Interviewer: The starting design is an antibody Fv against a cupin domain-containing protein.

The target sequence: MKIVRVYSGDDGESHFEDVTAEEMVNIVNKVGSGDVTLGLRPSPSFSDYHNAPRLQYVVNLSGTAEFECADGTKCQMEPGDILVAEDLEGHGHIARSLGDTPRASLAVPLESKTR

The starting Fv: VH: EVQLVESGGGLVQPGGSLRLSCAASGFPFSKYIMNWVRQAPGKGLEWVGEIKNNAYEYTTHYAESVKGRFTISRDDSKNSLYLQMNSLKTEDTAVYYCARLKFRRRYIKGELEYDVPWGQGTTVTVSS VL: DIVMTQTPLSLSVTPGQPASISCKSSQDLESLIGRNYLNWVLQKPGQSPQRLIYEASNRLSGVPDRFSGSGSGTDFTLKISRVEAEDVGVYYCMQDGDDPTFGQGTKLEIK

Backbone model:
């Protein structure tokens, strides 16, 4: 199980950082009051640079996702992997659905005054 | 060598104006959010305001005590930060520092980003 | 604005003895991943401020290990295990989780 956060640095660019299991326990304690959403995307698909729509974590349920930051770093997510999306402003990231398996994901809202 | 150098301080009468400059070197200035901080004689540190980078559309934020009178700007081609101070009051008397205040632990290939040292400051005296 | 409250506002310490400074914030400084965005900054007499501690407990390079930071959420402490003459100055806590704000400062003097 891979857990990765994507956040905006002072430079206005998105960056990846690995999240430990202990850190993920902290994250789940900060679930917000918004709706949990189910995302369905065809594969292959491409979304150009965009920001996280809200502070959330996304559990990949089916298909393979690939996320890319402007520095050329990439992060592939398989079923059971988790992306913690924190880049609400700045340049954002690219998202792709790879292969022929349609992508399904579950987005859980987070709430934190300090990021 | 990483360096911030403030200039432009001086003596000015109440109601007057003054423009401070900060020259940056040795780091990628254009990528960072920059701040002004001041310290009145015998007093503590007070945040004055910030200016974000191009990716955040150079948005500015100000402390309530200076809002409407002070304007922060930057010229990334000259690695320079500016503070325009208008309608100066005696309580604006202070040493003014430019600084990169936010410091985040960021791992890039296993290395932490290091801090940017504060400059020496420039003194503004507002007196009749 | 996040209000930072330091106690005490001054300390007079015999060399070799410990010192402790408390900082309380008006809001929780803990990030999603459990990092506390609280800094300790020292201003020695006649000098510019310098950061000693970031993320509540991490020393910057070159800071002696007699300095230690602890705490989480809203309550933070800086400790100096054995005060030396060079430690004289004013210590500020500063939060950088939002628009930065400083505590009032704690003046450390040698007795």
């Amino acid at each position: 199980m891979k857990i990765v956060r994507v956040y905006s640095g002072d430079d206005g660019e998105s960056h990846f950082e690995d999240v430990t299991a202990e850190e993920m326990v902290n994250i789940v304690n900060k679930v917000g009051s918004g709706d949990v959403t189910l995302g369905l995307r065809p594969s292959p698909s491409f979304s150009d640079y965009h920001n996280a729509p809200r502070l959330q974590y996304v559990v990949n349920l089916s298909g393979t996702a690939e996320f890319e930051c402007a520095d050329g770093t990439k992060c592939q997510m398989e079923p059971g992997d988790i992306l913690v999306a924190e880049d609400l402003e700045g340049h954002g990231h690219i998202a792709r659905s790879l292969g022929d398996t349609p992508r399904a994901s579950l987005a859980v809202p987070l709430e934190s005054k300090t990021r | 060598e990483v360096q911030l150098v403030e200039s432009g301080g001086g003596l000015v009468q109440p109601g007057g104006s003054l423009r401070l400059s900060c020259a940056a070197s040795g780091f990628p200035f254009s990528k960072y959010i920059m701040n002004w901080v001041r310290q009145a004689p015998g007093k503590g540190l007070e945040w004055v305001g910030e200016i974000k980078n191009n990716a955040y559309e150079y948005t500015t934020h100000y402390a309530e005590s200076v809002k409407g009178r002070f304007t922060i700007s930057r010229d990334d081609s000259k690695n320079s930060l500016y503070l325009q101070m208008n309608s100066l009051k005696t309580e604006d008397t202070a040493v003014y520092y430019c600084a990169r205040l936010k410091f985040r632990r960021r791992y890039i290939k296993g290395e932490l980003e290091y801090d940017v040292p504060w400059g020496q400051g420039t003194t503004v005296t507002v007196s009749s | 604005d996040i209000v930072m409250t330091q106690t005490p506002l001054s300390l007079s310490v015999t060399p070799g003895q410990p010192a402790s400074i408390s900082c309380k914030s008006s809001q929780d400084l803990e990030s999603l991943i459990g990092r506390n965005y609280l800094n300790w900054v020292l201003q020695k007499p006649g000098q510019s401020p310098q950061r000693l501690i970031y993320e509540a407990s991490n020393r910057l390079s070159g800071v002696p290990d007699r300095f230690s930071g602890s705490g989480s959420g809203t309550d933070f402490t800086l400790k100096i295990s054995r005060v030396e003459a060079e430690d004289v100055g004013v210590y500020y806590c500063m939060q950088d989780g939002d628009d930065p704000t400083f505590g009032q400062g704690t003046k450390l003097e040698i007795k």

How does it sit?

Designer: Every structure and binding effect here is predicted by computation, not measured. HC and LC mark the binder's heavy and light chains, each numbered sequentially. HC Asn53, Ala55 and Tyr56 in CDR-H2 cover the target's turn from Gly9 to Gly12, while HC Arg100 pairs with target Asp10. In CDR-L1, LC Leu32 and Ile33 rest against target Ile27, Leu55, Leu110 and their neighbors, and LC Tyr37 meets the target's tail at Thr114 and Arg115.

Interviewer: What does HC Ala55Ile/Tyr56Leu do?

Designer: This design is predicted to bind much more tightly and becomes the incumbent. HC Ala55 touches only target Gly12, whereas isoleucine also reaches Glu13 and Gly90. HC Leu56 stays on target Gly12 but gives up tyrosine's other contacts, including a hydrogen bond to the Gly9 backbone. Broader packing by isoleucine may outweigh that loss, though neither replacement is isolated.

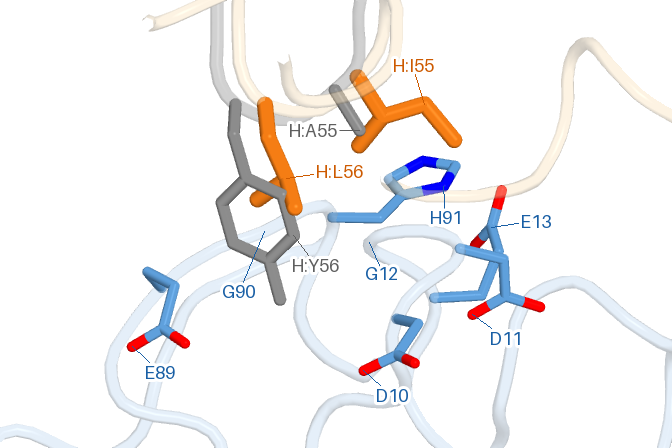
HC Ala55Ile/Tyr56Leu near target Gly12, Glu13 and Gly90, with old side chains gray, new ones orange and target residues blue. In every panel, a dashed line is a polar contact in that particular model; the discussion ignores those that don't recur across predictions.

Interviewer: And HC Arg106Ser, in CDR-H3?

Designer: It is computed to be favorable and is carried forward. Arginine lies against target Tyr7 and hydrogen-bonds to it, while serine has no lasting partner. The benefit may be indirect: HC Arg104 now bonds to the target's Arg115 backbone, and HC Tyr107 reaches target Glu17.

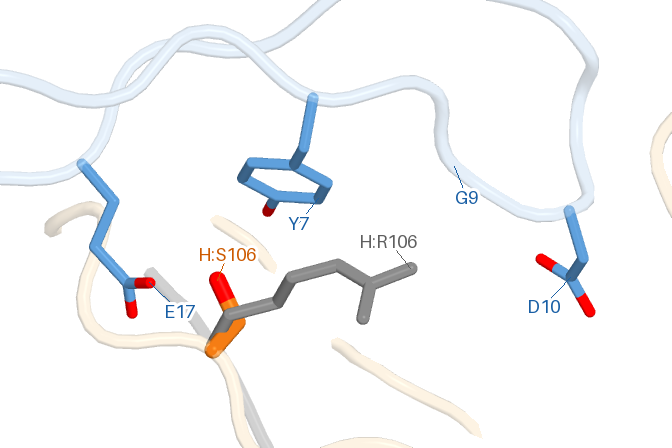
HC Arg106Ser beside target Tyr7, Asp10 and Glu17.

Interviewer: What about HC Tyr107Asp/LC Asp28Ser?

Designer: The pair is predicted to weaken binding, so the incumbent stays. HC Asp107 abandons tyrosine's contact with target Glu17 and puts negative charge near target Asp10. LC Ser28 loses a salt bridge to target Lys30. Either electrostatic change could be responsible.

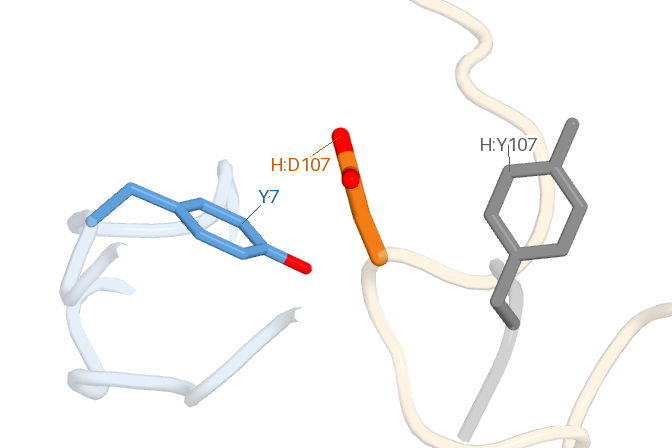
HC Tyr107Asp near target Tyr7, with the old binder laid onto the new pose.

Interviewer: How does HC Lys31Arg/Asn53His fare?

Designer: It is computed to be strongly unfavorable. HC position 31 only grazes the target with either residue. HC His53 shifts asparagine's hydrogen bonding from the target's Asp11 backbone to those of Asp10 and Gly12, while HC Ile33 and Leu56 lose contacts on that turn. Perhaps the bulkier ring disturbs its neighbors' fit.

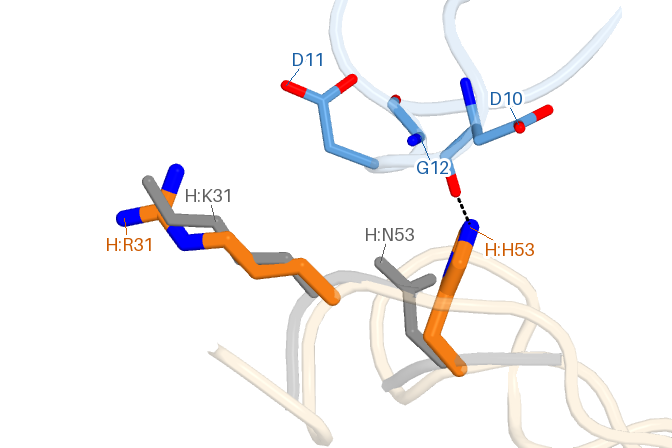
HC Lys31Arg/Asn53His at target Asp10, Asp11 and Gly12.

Interviewer: And LC Asn36Asp?

Designer: Predicted binding is essentially unchanged, and the replacement is not kept. Neither side chain holds on to the target from this CDR-L1 position. The bridge from LC Asp28 to target Lys30 disappears, suggesting that it is dispensable.

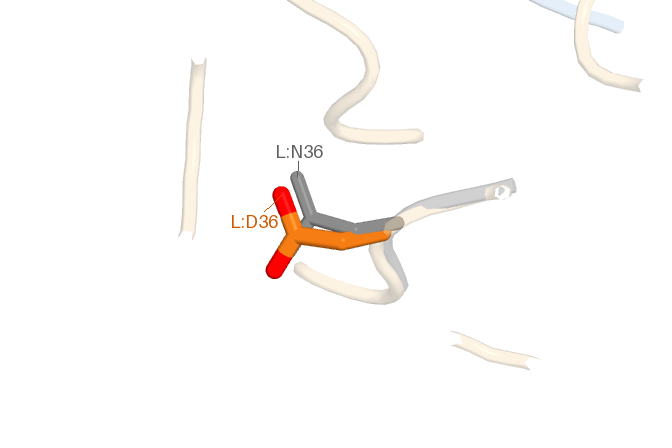
LC Asn36Asp, with no target residue close enough to draw.

Interviewer: What happens with HC Tyr32Arg, in CDR-H1?

Designer: It is computed to be neutral, leaving the incumbent in place. Tyrosine just brushes target Asp10, whereas arginine forms a salt bridge with it. However, HC Arg104 and LC Gly97 lose their hydrogen bonds to target Arg115, which may cancel the gain.

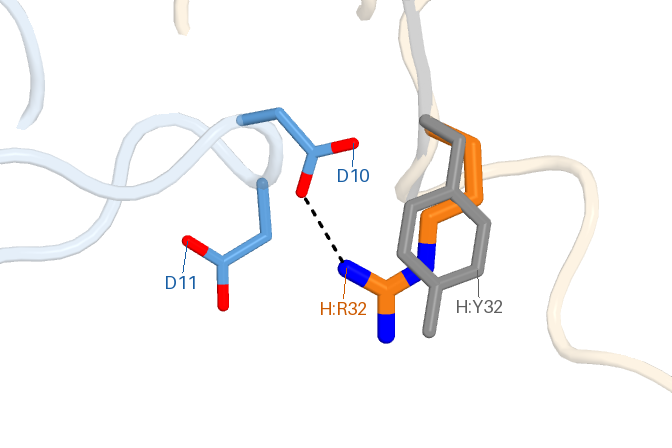
HC Tyr32Arg beside target Asp10 and Asp11.

Interviewer: And HC Tyr107Met/LC Glu30Met?

Designer: That design is predicted to bind more weakly. HC position 107 trades contact with target Glu17 for Asp10. LC Glu30 lies along target Lys30 and pairs with its charge, while uncharged methionine hardly reaches it. That lost bridge is a plausible cause, although the two effects cannot be separated.

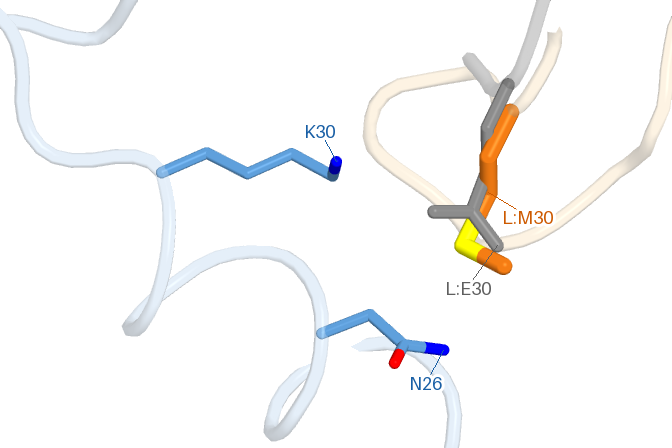
LC Glu30Met near target Asn26 and Lys30.

Interviewer: What of LC Leu32Pro/Tyr37Phe?

Designer: Together they are predicted to weaken binding greatly. LC Pro32 retains target Leu110 and Ser112 and adds Leu55, but loses leucine's contacts with Lys30 and Glu86. A backbone hydrogen bond to target Asn26 also goes, possibly because proline lacks an amide hydrogen and constrains the loop. LC Phe37 touches target Thr114 just as tyrosine does, so proline is the likelier cause.

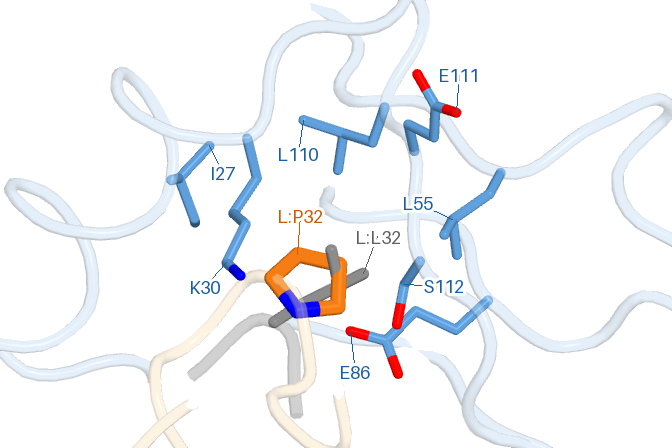
LC Leu32Pro among target Ile27, Lys30, Leu55 and Leu110.

Interviewer: How about HC Lys52Arg/LC Ser31Leu?

Designer: It is computed to be highly unfavorable, and the pose shifts. Either residue at HC position 52 bridges to target Glu89. LC Leu31 exchanges a backbone hydrogen bond to target Asn26 for contact with Lys113. The larger side chain may not fit the original arrangement.

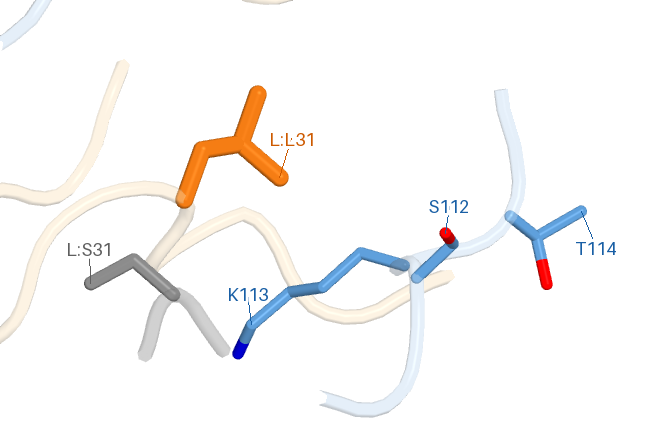
LC Ser31Leu beside target Ser112, Lys113 and Thr114.

Interviewer: And HC Leu56Phe?

Designer: Predicted binding stays level, so leucine remains. Phenylalanine keeps leucine's contacts with target Gly12 and Glu89 and adds Asp10 and Gly90. There appears to be room for a ring, but no reward for the extra contact.

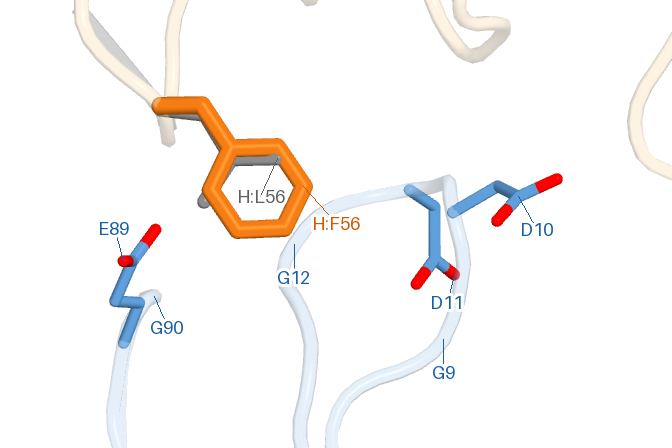
HC Leu56Phe against target Asp10, Gly12, Glu89 and Gly90.

Interviewer: What does HC Ile33Arg/Tyr107Asp do?

Designer: It is predicted to strengthen binding, and both replacements enter the incumbent. HC Arg33 preserves isoleucine's packing against target Asp10 and adds a salt bridge. HC Asp107 leaves target Glu17 and hydrogen-bonds to the Asp10 backbone, while HC Ser106 now engages target Arg5 and Tyr7. The same aspartate appears in an earlier, unfavorable pair, so context seems to matter. Arginine may offset the crowding of negative charges.

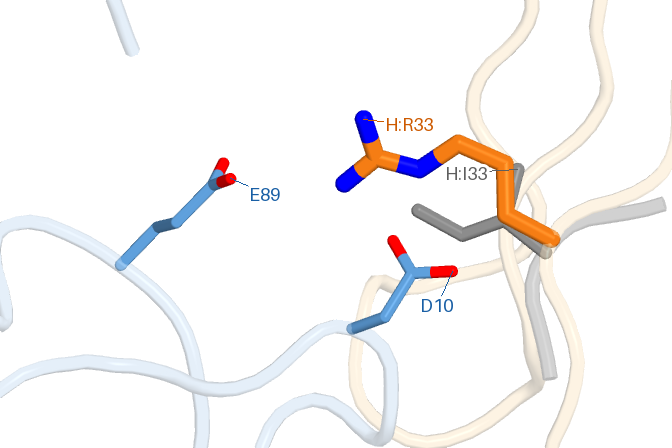
HC Ile33Arg near target Asp10 and Glu89.

Interviewer: And LC Arg35Leu?

Designer: The computed effect is negligible, and arginine is retained. Leucine gives up salt bridges to target Glu17 and Glu23, but also removes a positive charge beside target Arg5. HC Arg105 takes over both bridges, which probably compensates.

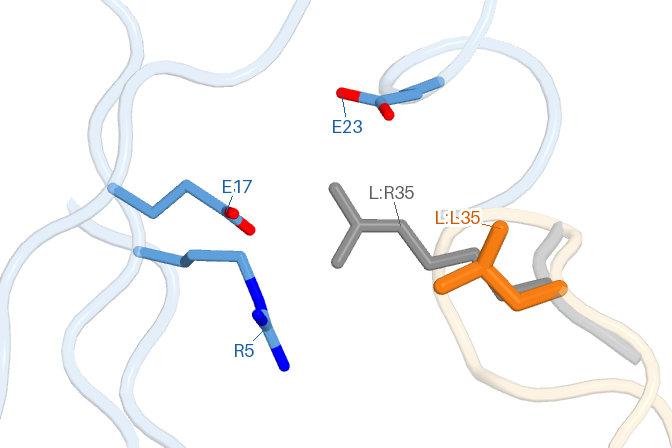
LC Arg35Leu near target Arg5, Glu17 and Glu23.

Interviewer: What about LC Ile33Ala/Gly97Asn?

Designer: This design is predicted to bind far more weakly. LC Ala33 only skims target Arg5, Glu23 and Ile27, where isoleucine sits snugly. In CDR-L3, LC Asn97 loses glycine's main-chain hydrogen bond to target Arg115. Lost bulk at one site and lost backbone freedom at the other could both contribute.

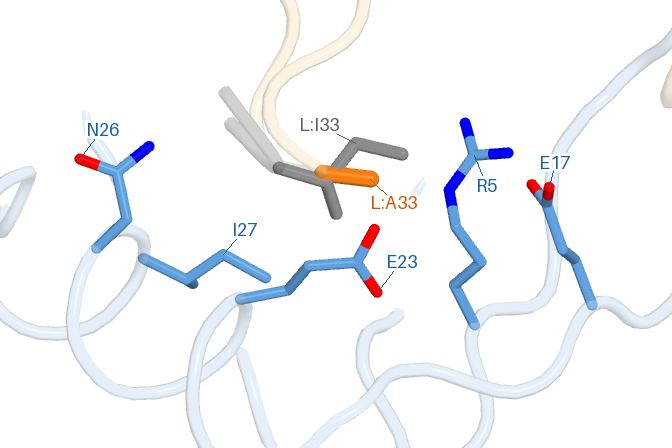
LC Ile33Ala facing target Arg5, Glu23 and Ile27.

Interviewer: And HC Leu56Gln/LC Asp98Ala?

Designer: The combination is computed to be unfavorable. Polar HC Gln56 keeps leucine's contact with target Gly12 but not Glu89. LC Ala98 cannot make aspartate's salt bridge to target Arg115. Either loss might account for the result.

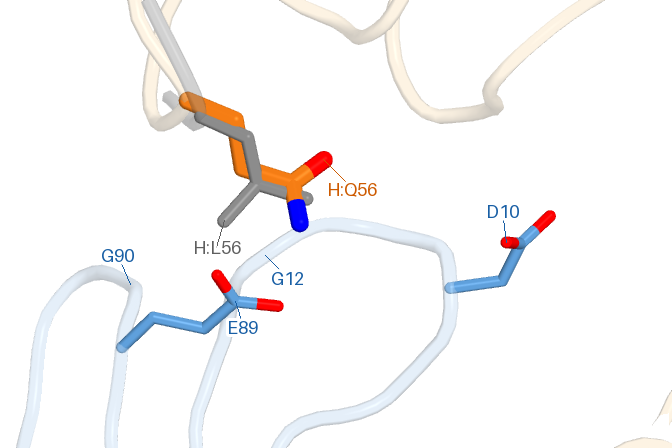
HC Leu56Gln near target Gly12 and Glu89.

Interviewer: What does LC Ser31Leu do alone?

Designer: It is predicted to weaken binding sharply. Serine sits lightly by target Lys30, Ser112 and Thr114. Leucine makes only glancing contact with the tail, the pose shifts again, and HC Ser106 loses its hydrogen bonds to target Arg5 and Tyr7. This replacement suffices on its own, suggesting that the position needs a small residue.

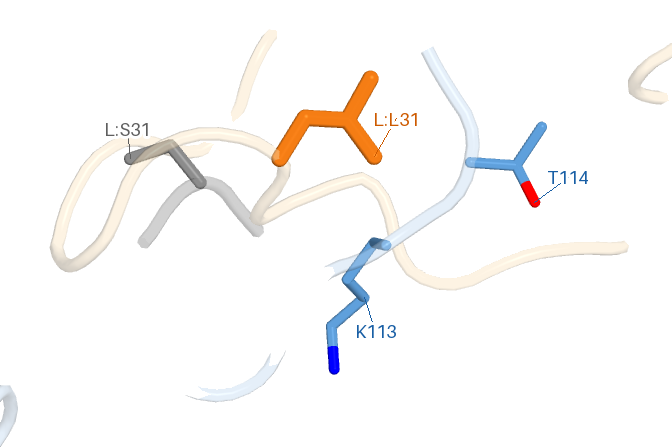
LC Ser31Leu by target Lys113 and Thr114, with the old binder superposed on the new pose.

Interviewer: And HC Arg104Tyr?

Designer: The design is predicted to bind more weakly than the incumbent. Arginine donates a hydrogen bond to the target's Arg115 backbone, while tyrosine finds no stable partner. HC Ser106 and Asp107 also lose hydrogen bonds, so the disturbance seems to spread along CDR-H3.

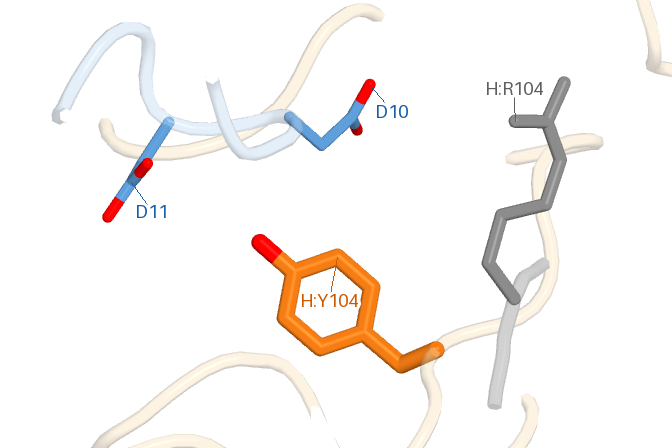
HC Arg104Tyr near target Asp10 and Asp11, with the old binder overlaid on the new pose.

Interviewer: Which design comes out best overall?

Designer: The one carrying HC Ile33Arg/Ala55Ile/Tyr56Leu/Arg106Ser/Tyr107Asp. It is predicted to bind much more tightly than the start, with a confidently modelled interface.

Its sequence: VH: EVQLVESGGGLVQPGGSLRLSCAASGFPFSKYRMNWVRQAPGKGLEWVGEIKNNILEYTTHYAESVKGRFTISRDDSKNSLYLQMNSLKTEDTAVYYCARLKFRRSDIKGELEYDVPWGQGTTVTVSS VL: DIVMTQTPLSLSVTPGQPASISCKSSQDLESLIGRNYLNWVLQKPGQSPQRLIYEASNRLSGVPDRFSGSGSGTDFTLKISRVEAEDVGVYYCMQDGDDPTFGQGTKLEIK

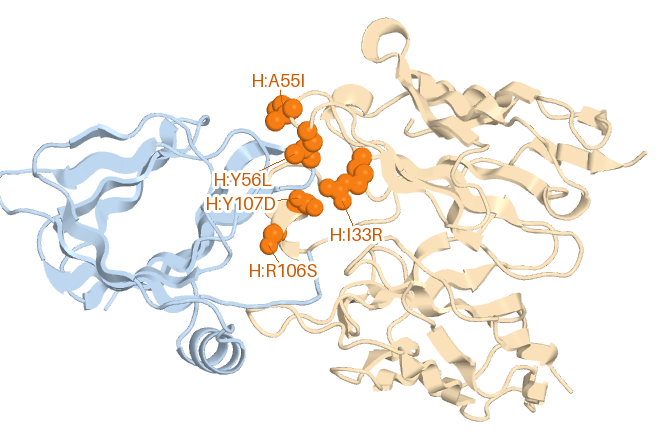
The final complex, with the target pale blue, the binder pale orange and side chains that differ from the start as orange spheres.

Interviewer: So what does this target want from a binder?

Designer: Around the target's acidic Asp10 turn and Glu89, the predictions favor positive side chains at HC 33 and 52, asparagine at HC 53, and sizeable hydrophobic residues at HC 55 and 56. In CDR-H3 they favor hydrogen bonding by HC Arg104, Ser106 and Asp107, with that aspartate accompanied by HC Arg33.

Against the target's helix and the surface beside it, they favor aliphatic bulk at LC 32 and 33, with LC Glu30 facing target Lys30. For target Arg115, they favor the backbone of LC Gly97 and the negative charge of LC Asp98. Many of these preferences rest on paired replacements and are therefore tentative.

The clearest things to avoid are leucine at LC 31 and tyrosine at HC 104. Proline at LC 32, alanine at LC 33 and histidine at HC 53 are also suspect. An added contact need not improve predicted binding, especially when others are lost in making it.